Client: The target is a HEPN domain-containing protein from Thermoprotei, and the site sets greasy helical side chains among many acidic ones. How can a binder cover the first kind while giving the second polar partners?

The target sequence: MSLEEYVLELASKDLDPQERARESIQVARDLLEQAREELEKGDVRQVAEKAWSAAALAVKAYAWWREGKRLVSHGDLWTYKRRMEAEIGEWVYNTWAIAHSIYTCFYEGWCSREDVEKALKEVEKLVDEVESRIKLQSSGRQYGENKLKP

The starting minibinder: SEEAARFVREFEEAVRELLERAGLPPDALDLDTATEEEAKAAFREMLREMFSKISPERLDKIAARLAKFMLRYRRAKAALQ

The two are predicted to dock like this:
């Protein structure tokens, strides 16, 4: 768990699931914007780390938003993204696999700038999709039913 | 209890890492004596770079919740005596 994830977990303990989802996706967005800056600097390591953390936070945000479900482990994230594949689209699998691969290649030391830039673009699509779904529910205001359907 | 001891250790480590990342000295926030207001200000400063694209309003909320969590830390630490 990254320091960003830990801080957000602590700061969100008393929030309801919908608020947790909104906080998680906004932090994911922040990390992607920072990753773009690191990419301009050529800091491939920072791009990879921030992109992976953003993908993890997007899946956590979706679980909070969709079901009020807390995801803790790496395995929880892998299992839950299958729900996202079914509800959003098969491309979610590819995006997750790419984000996970840059996490691995960062540790192994064989990441290229091109690999992490492609991964960053894919993760941005995932964050955009999750944020859009959460915001539509917030705009719908309401008391009870989730009105947002694929 | 082991749960309280783990929480105390984890929170101290997290704050230490936040201070280091922000380029602040280890004693910039005294977890045992800072007021809630002092802690909020310190957390806001520590989080500014970490969450650099988040609105000031949202950053204030995160910092305020961490400052309240510091009070839970103190209770847990006291219970270990």
């Amino acid at each position: 768990m990254s320091l960003e994830e830990y801080v957000l977990e602590l700061a969100s303990k008393d929030l309801d699931p919908q608020e947790r989802a909104r906080e998680s996706i906004q932090v994911a967005r922040d990390l992607l914007e920072q990753a773009r800056e690191e990419l301009e600097k050529g800091d491939v390591r920072q791009v990879a780390e921030k992109a992976w953390s953003a993908a993890a936070l997007a899946v956590k945000a979706y679980a909070w938003w969709r079901e009020g479900k807390r995801l803790v482990s790496h395995g929880d994230l892998w299992t839950y993204k299958r729900r996202m594949e079914a509800e959003i689209g098969e491309w979610v699998y590819n995006t997750w696999a790419i984000a996970h691969s840059i996490y691995t290649c960062f540790y192994e030391g064989w990441c290229s700038r091109e690999d992490v830039e492609k991964a960053l673009k894919e993760v941005e699509k995932l964050v955009d999709e999750v944020e859009s779904r959460i915001k539509l529910q917030s705009s719908g205001r309401q008391y009870g039913e989730n009105k947002l359907k694929p | 209890s082991e749960e309280a001891a783990r929480f105390v250790r984890e929170f101290e480590e997290a704050v230490r890492e936040l201070l280091e990342r922000a380029g602040l000295p280890p004693d910039a926030l005294d977890l045992d004596t800072a007021t809630e207001e002092e802690a909020k200000a310190a957390f806001r400063e520590m989080l500014r770079e970490m969450f650099s694209k988040i609105s000031p309003e949202r950053l204030d909320k995160i910092a305020a919740r961490l400052a309240k969590f510091m009070l839970r830390y103190r209770r847990a630490k006291a219970a270990l005596q």

Consultant: We can compare variants, making each mutation on the best design so far. The structures and all effects on binding come from a model's predictions and scoring, not from measurement.

Client: Then start with M50A, in the binder's loop.

Consultant: Predicted binding is reduced. Met50 rests against target Leu3 and Glu4 and makes a backbone hydrogen bond to target Gln34. With alanine, the model cannot place the binder reliably, suggesting that the longer side chain helps seat the loop. Met50 stays.

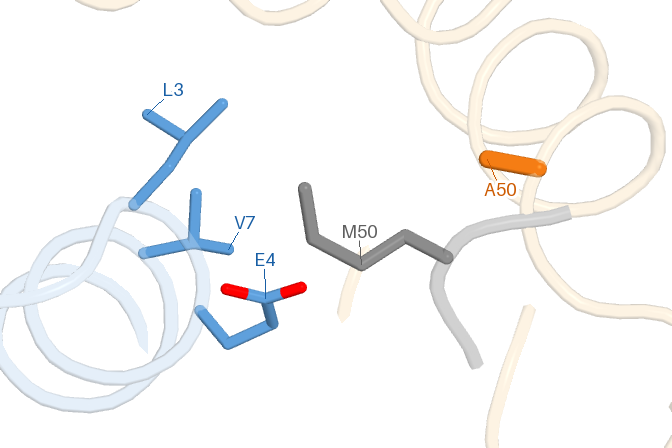
M50A laid onto the earlier pose, with the old side chain gray, the new one orange, and target Leu3, Glu4 and Val7 blue. Throughout, dashed lines are the polar contacts of just the one model drawn; the text goes by what most predictions agree on, which may be fewer bonds.

Client: What does I62Y do in helix 3?

Consultant: Predicted affinity increases greatly. Isoleucine touches only target Ala11, whereas tyrosine reaches target Leu8, Ala11, Glu23 and Val27 and hydrogen bonds to that glutamate. Binder Met50 also gains target Val7. The ring probably fills nonpolar space while its hydroxyl serves the neighboring acid. I62Y is carried forward.

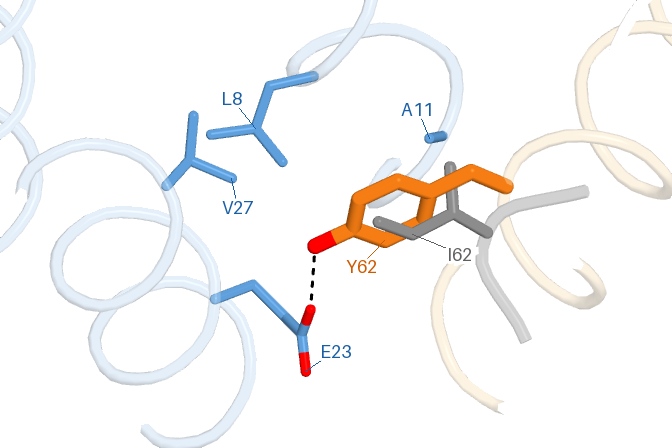
I62Y with target Leu8, Ala11, Glu23 and Val27.

Client: And I54S, back in the loop?

Consultant: It is predicted to improve binding. Isoleucine presses a hydrocarbon against target Asp30; serine offers a hydrogen bond, plausibly a better match for a carboxylate. Among other shifts, binder Lys61 gains a salt bridge to target Glu23, while binder Lys53 loses its backbone hydrogen bond to target Asp30. Ser54 joins the best design so far.

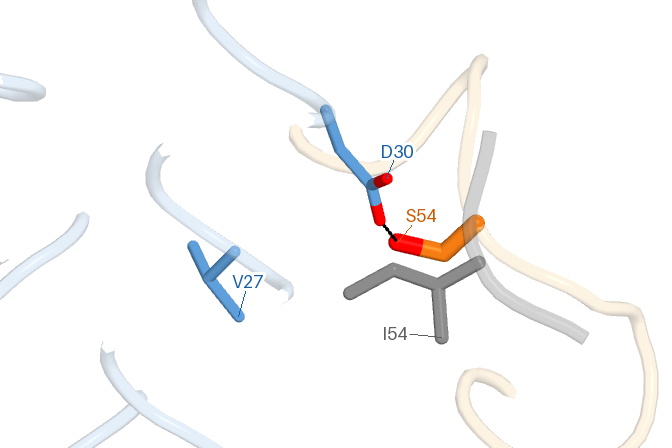
I54S beside target Val27 and Asp30.

Client: How does K53L fare next door?

Consultant: Predicted affinity decreases sharply. Lysine lies along target Asp30, Glu33, Gln34 and Glu37, forming a salt bridge with the last. Leucine retains only target Glu33, and binder Tyr62 loses target Val27. This acidic stretch seems to prefer a long, positive side chain, so Lys53 remains.

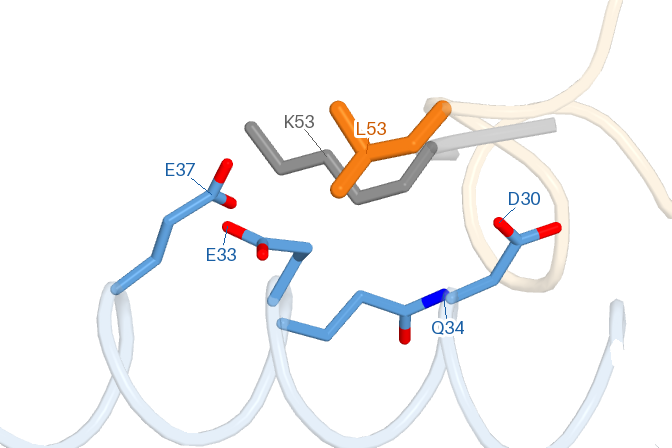
K53L with target Asp30, Glu33, Gln34 and Glu37.

Client: What about S54Y in the same loop?

Consultant: That variant is far inferior by the score. Tyrosine leans on target Val27 and Asp30 but gives up serine's hydrogen bond. The salt bridge from binder Lys61 disappears too, as does the contact of binder Tyr62 with target Val27. The bulky ring may displace its neighbors. Ser54 is retained.

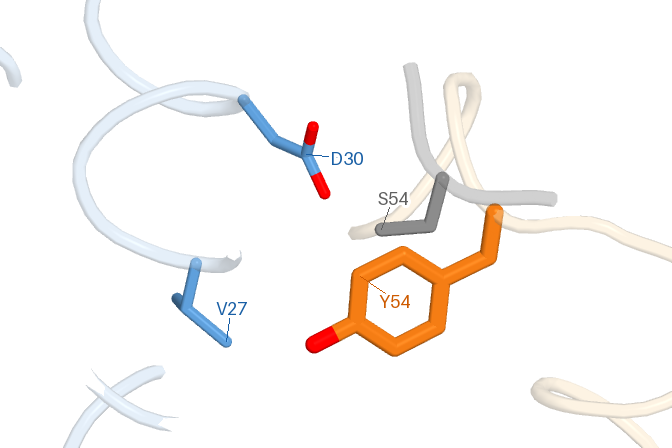
S54Y beside target Val27 and Asp30.

Client: The next step is L18M, in helix 1.

Consultant: Predicted binding is improved. Both side chains touch target Leu3 and Val7. Elsewhere, binder Phe51 regains target Glu4, but binder Leu47 loses target Val7 and binder Arg72 loses its salt bridge to target Asp14. Flexible methionine may fit more comfortably, though the contacts do not clearly explain the gain. L18M is kept.

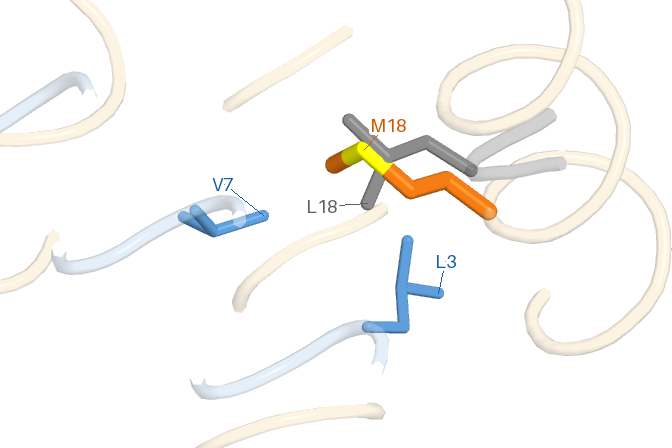
L18M with target Leu3 and Val7.

Client: What happens with R58Y, in helix 3?

Consultant: It is expected to reduce affinity substantially. Arginine forms salt bridges with target Glu23 and Asp30 and lies against target Gln26. Tyrosine instead meets target Leu15, Glu19 and Glu23, and binder Lys53 loses part of its packing. A new hydrogen bond to target Glu19 apparently cannot replace the charge pairing. Arg58 stays.

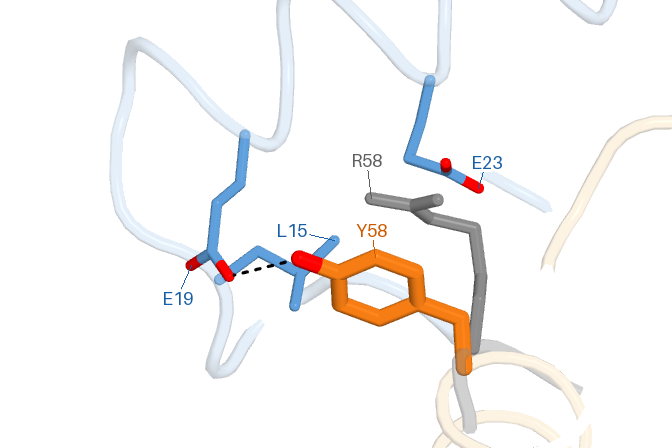
R58Y with target Leu15, Glu19 and Glu23, the old binder laid onto the new pose.

Client: And R65G, farther along that helix?

Consultant: Predicted binding is essentially unchanged. Arginine touches target Ala11, hydrogen bonds to its backbone and pairs with target Asp14; glycine only grazes target Leu10 and Ala11. Compensation is possible, since binder Arg72 takes up the salt bridge and the loop gains backbone hydrogen bonds to target Asp30. The mutation is not adopted.

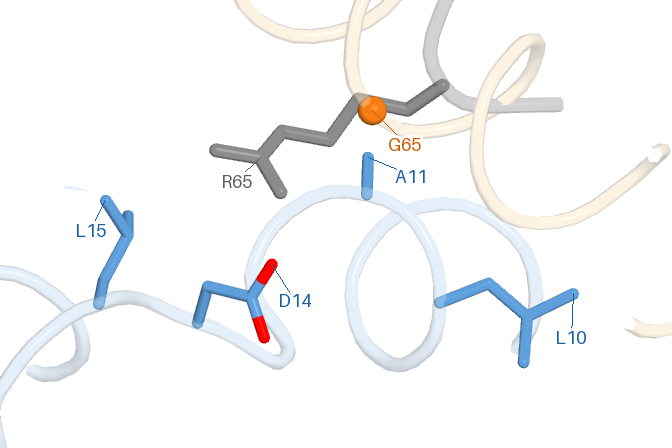
R65G near target Leu10, Ala11, Asp14 and Leu15.

Client: How does the loop take S54N?

Consultant: It is predicted to impair binding severely. The binder adopts a different pose, with asparagine against target Leu3 and serine's hydrogen bond to target Asp30 gone. Given the isoleucine and tyrosine results, I infer that this position needs small size as well as polarity. Serine remains.

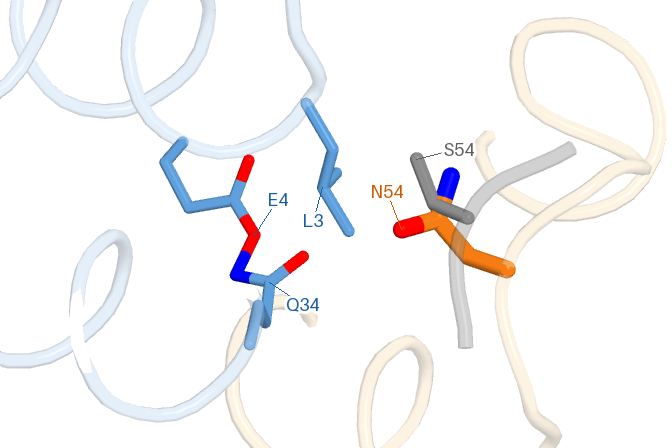
S54N with target Leu3, Glu4 and Gln34, the old binder laid onto the new pose.

Client: What about E10S, in helix 1?

Consultant: Predicted binding is greatly reduced. Binder Glu10 lies against target Tyr6, and the serine variant has no dependable placement. Glutamate's length or charge may matter, but that contact alone hardly explains so large a loss. Glu10 is retained.

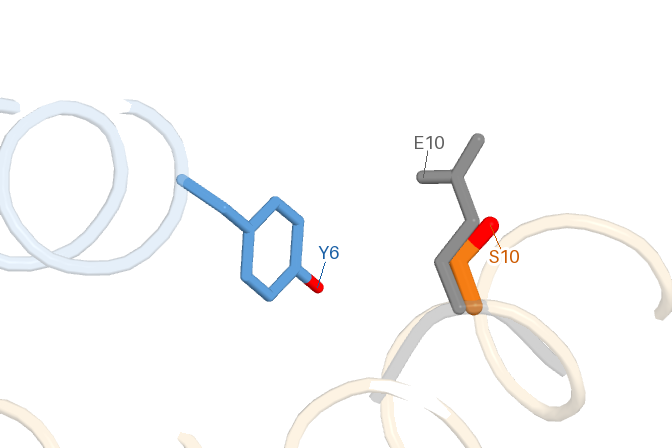
E10S laid onto the earlier pose, beside target Tyr6.

Client: R72E reverses a charge in helix 3. What follows?

Consultant: Predicted affinity stays about level. In this design neither arginine nor glutamate holds a steady contact with the target, which probably explains the indifference. Arg72 is left in place.

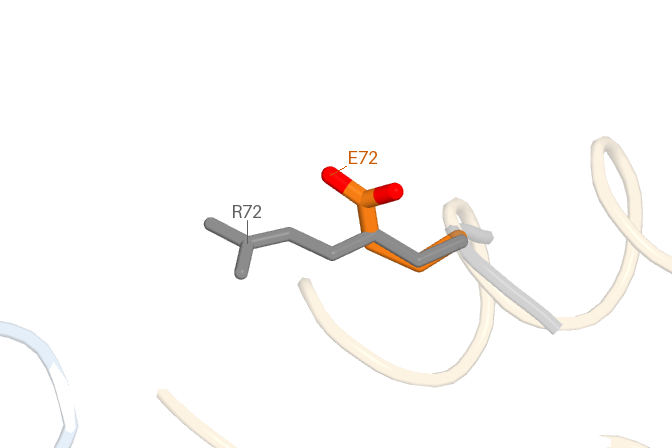
R72E, with no target residue close enough to draw.

Client: And R65I, in the same helix?

Consultant: The two designs are comparable by the score. Isoleucine keeps the contact with target Ala11 while dropping arginine's hydrogen bond and salt bridge. As with glycine, those polar links appear to bring little net benefit, perhaps because water competes for them. The best design so far stands.

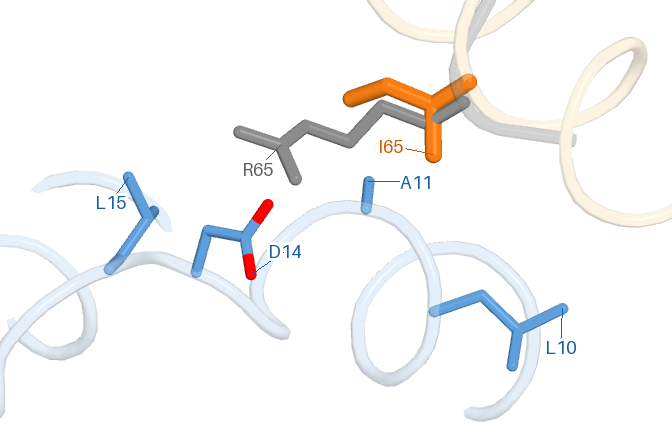
R65I near target Leu10, Ala11, Asp14 and Leu15.

Client: How does A14V do in helix 1?

Consultant: Predicted affinity decreases. Either residue sits against target Tyr6, and with valine, binder Glu10 even gains a hydrogen bond to that tyrosine. The contacts leave the loss unexplained, although branched valine could crowd the spot or suit the helix less well. Ala14 stays.

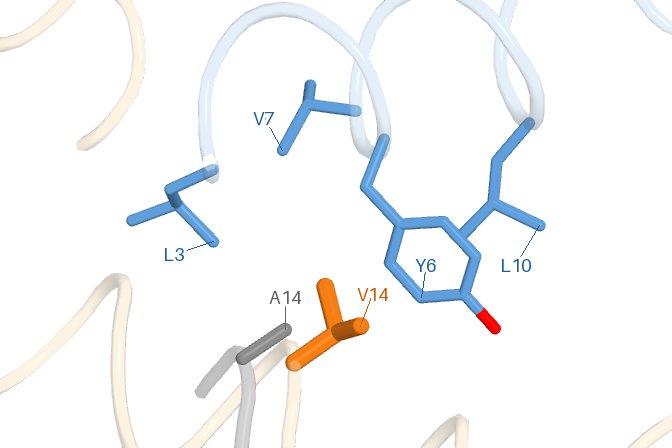
A14V with target Leu3, Tyr6, Val7 and Leu10.

Client: What of R21N, farther along helix 1?

Consultant: Predicted binding is about the same. Arginine covers target Leu3 and pairs with target Glu4, but also sits near the positive target Lys50. Asparagine merely brushes that leucine. Losing an attraction and a repulsion together may roughly cancel. Arg21 remains.

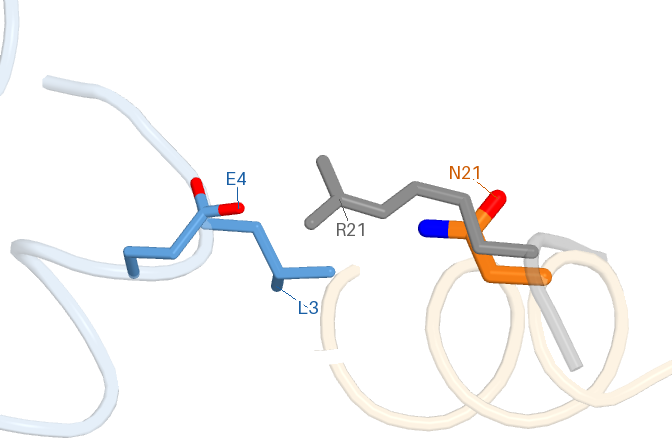
R21N beside target Leu3 and Glu4.

Client: The next step is Y62E, in helix 3.

Consultant: This is expected to reduce affinity greatly. Tyrosine's packing and its hydrogen bond to target Glu23 give way to another pose, with glutamate against target Leu3, Val7 and the like-charged Glu4. An acid probably suits the original spot poorly, offering little nonpolar surface and repelling target Glu23. Tyr62 is kept.

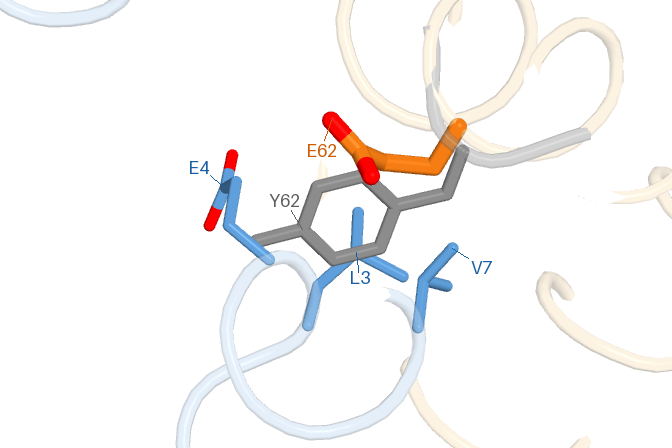
Y62E with target Leu3, Glu4 and Val7, the old binder laid onto the new pose.

Client: And R65Y, a turn along that helix?

Consultant: It is superior by the score. Tyrosine lies against target Ala11 and Asp14, replacing arginine's salt bridge to that aspartate with a hydrogen bond. Binder Tyr62 trades target Leu8 for Val7, which binder Met18 releases. Since glycine and isoleucine change little, the benefit may come from combining a broad ring with a hydroxyl. R65Y is carried forward.

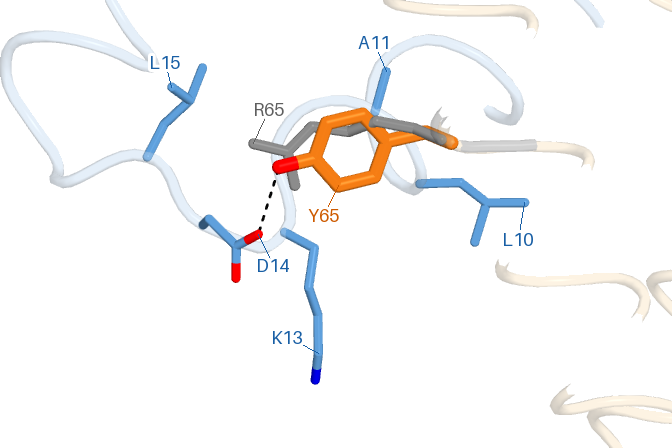
R65Y with target Leu10, Ala11, Lys13, Asp14 and Leu15.

Client: Which design is best overall?

Consultant: The one combining L18M, I54S, I62Y and R65Y. Its predicted binding is greatly improved over the start, and its interface is modelled with confidence.

Its sequence: SEEAARFVREFEEAVREMLERAGLPPDALDLDTATEEEAKAAFREMLREMFSKSSPERLDKYAAYLAKFMLRYRRAKAALQ

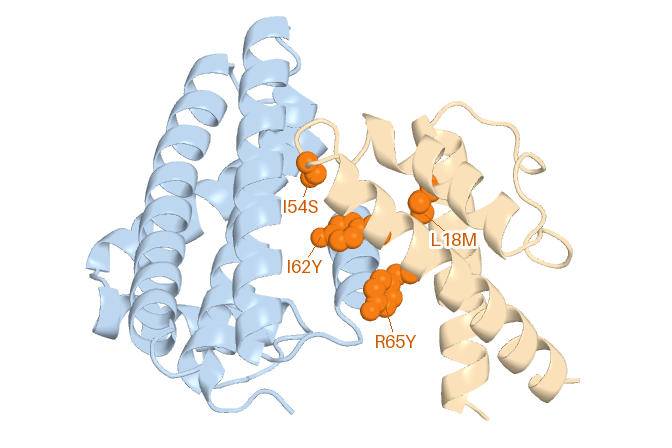
The final complex, with the target pale blue, the binder pale orange, and side chains that differ from the start as orange spheres.

Client: So what does this target want from a binder?

Consultant: The predictions favor nonpolar cover for target Leu3, Val7 and Leu10, supplied by binder Phe11, Met18, Met50, Phe51 and Phe69, although the phenylalanines are untested. Where greasy surface meets an acid, they favor tyrosines at binder positions 62 and 65, which pack while hydrogen bonding to target Glu23 and Asp14.

Along the acidic stretch, they favor long, positive side chains at binder positions 53 and 58, with a small hydroxyl at 54 for target Asp30. Beside target Tyr6, they prefer binder Glu10 and Ala14. Binder positions 21 and 72 tolerate the replacements tried.

For predicted affinity, avoid shortening binder residue 10 or 50, putting valine at 14, exchanging the positive charge at 53 or 58 for neutral bulk, enlarging Ser54, or placing an acid at 62.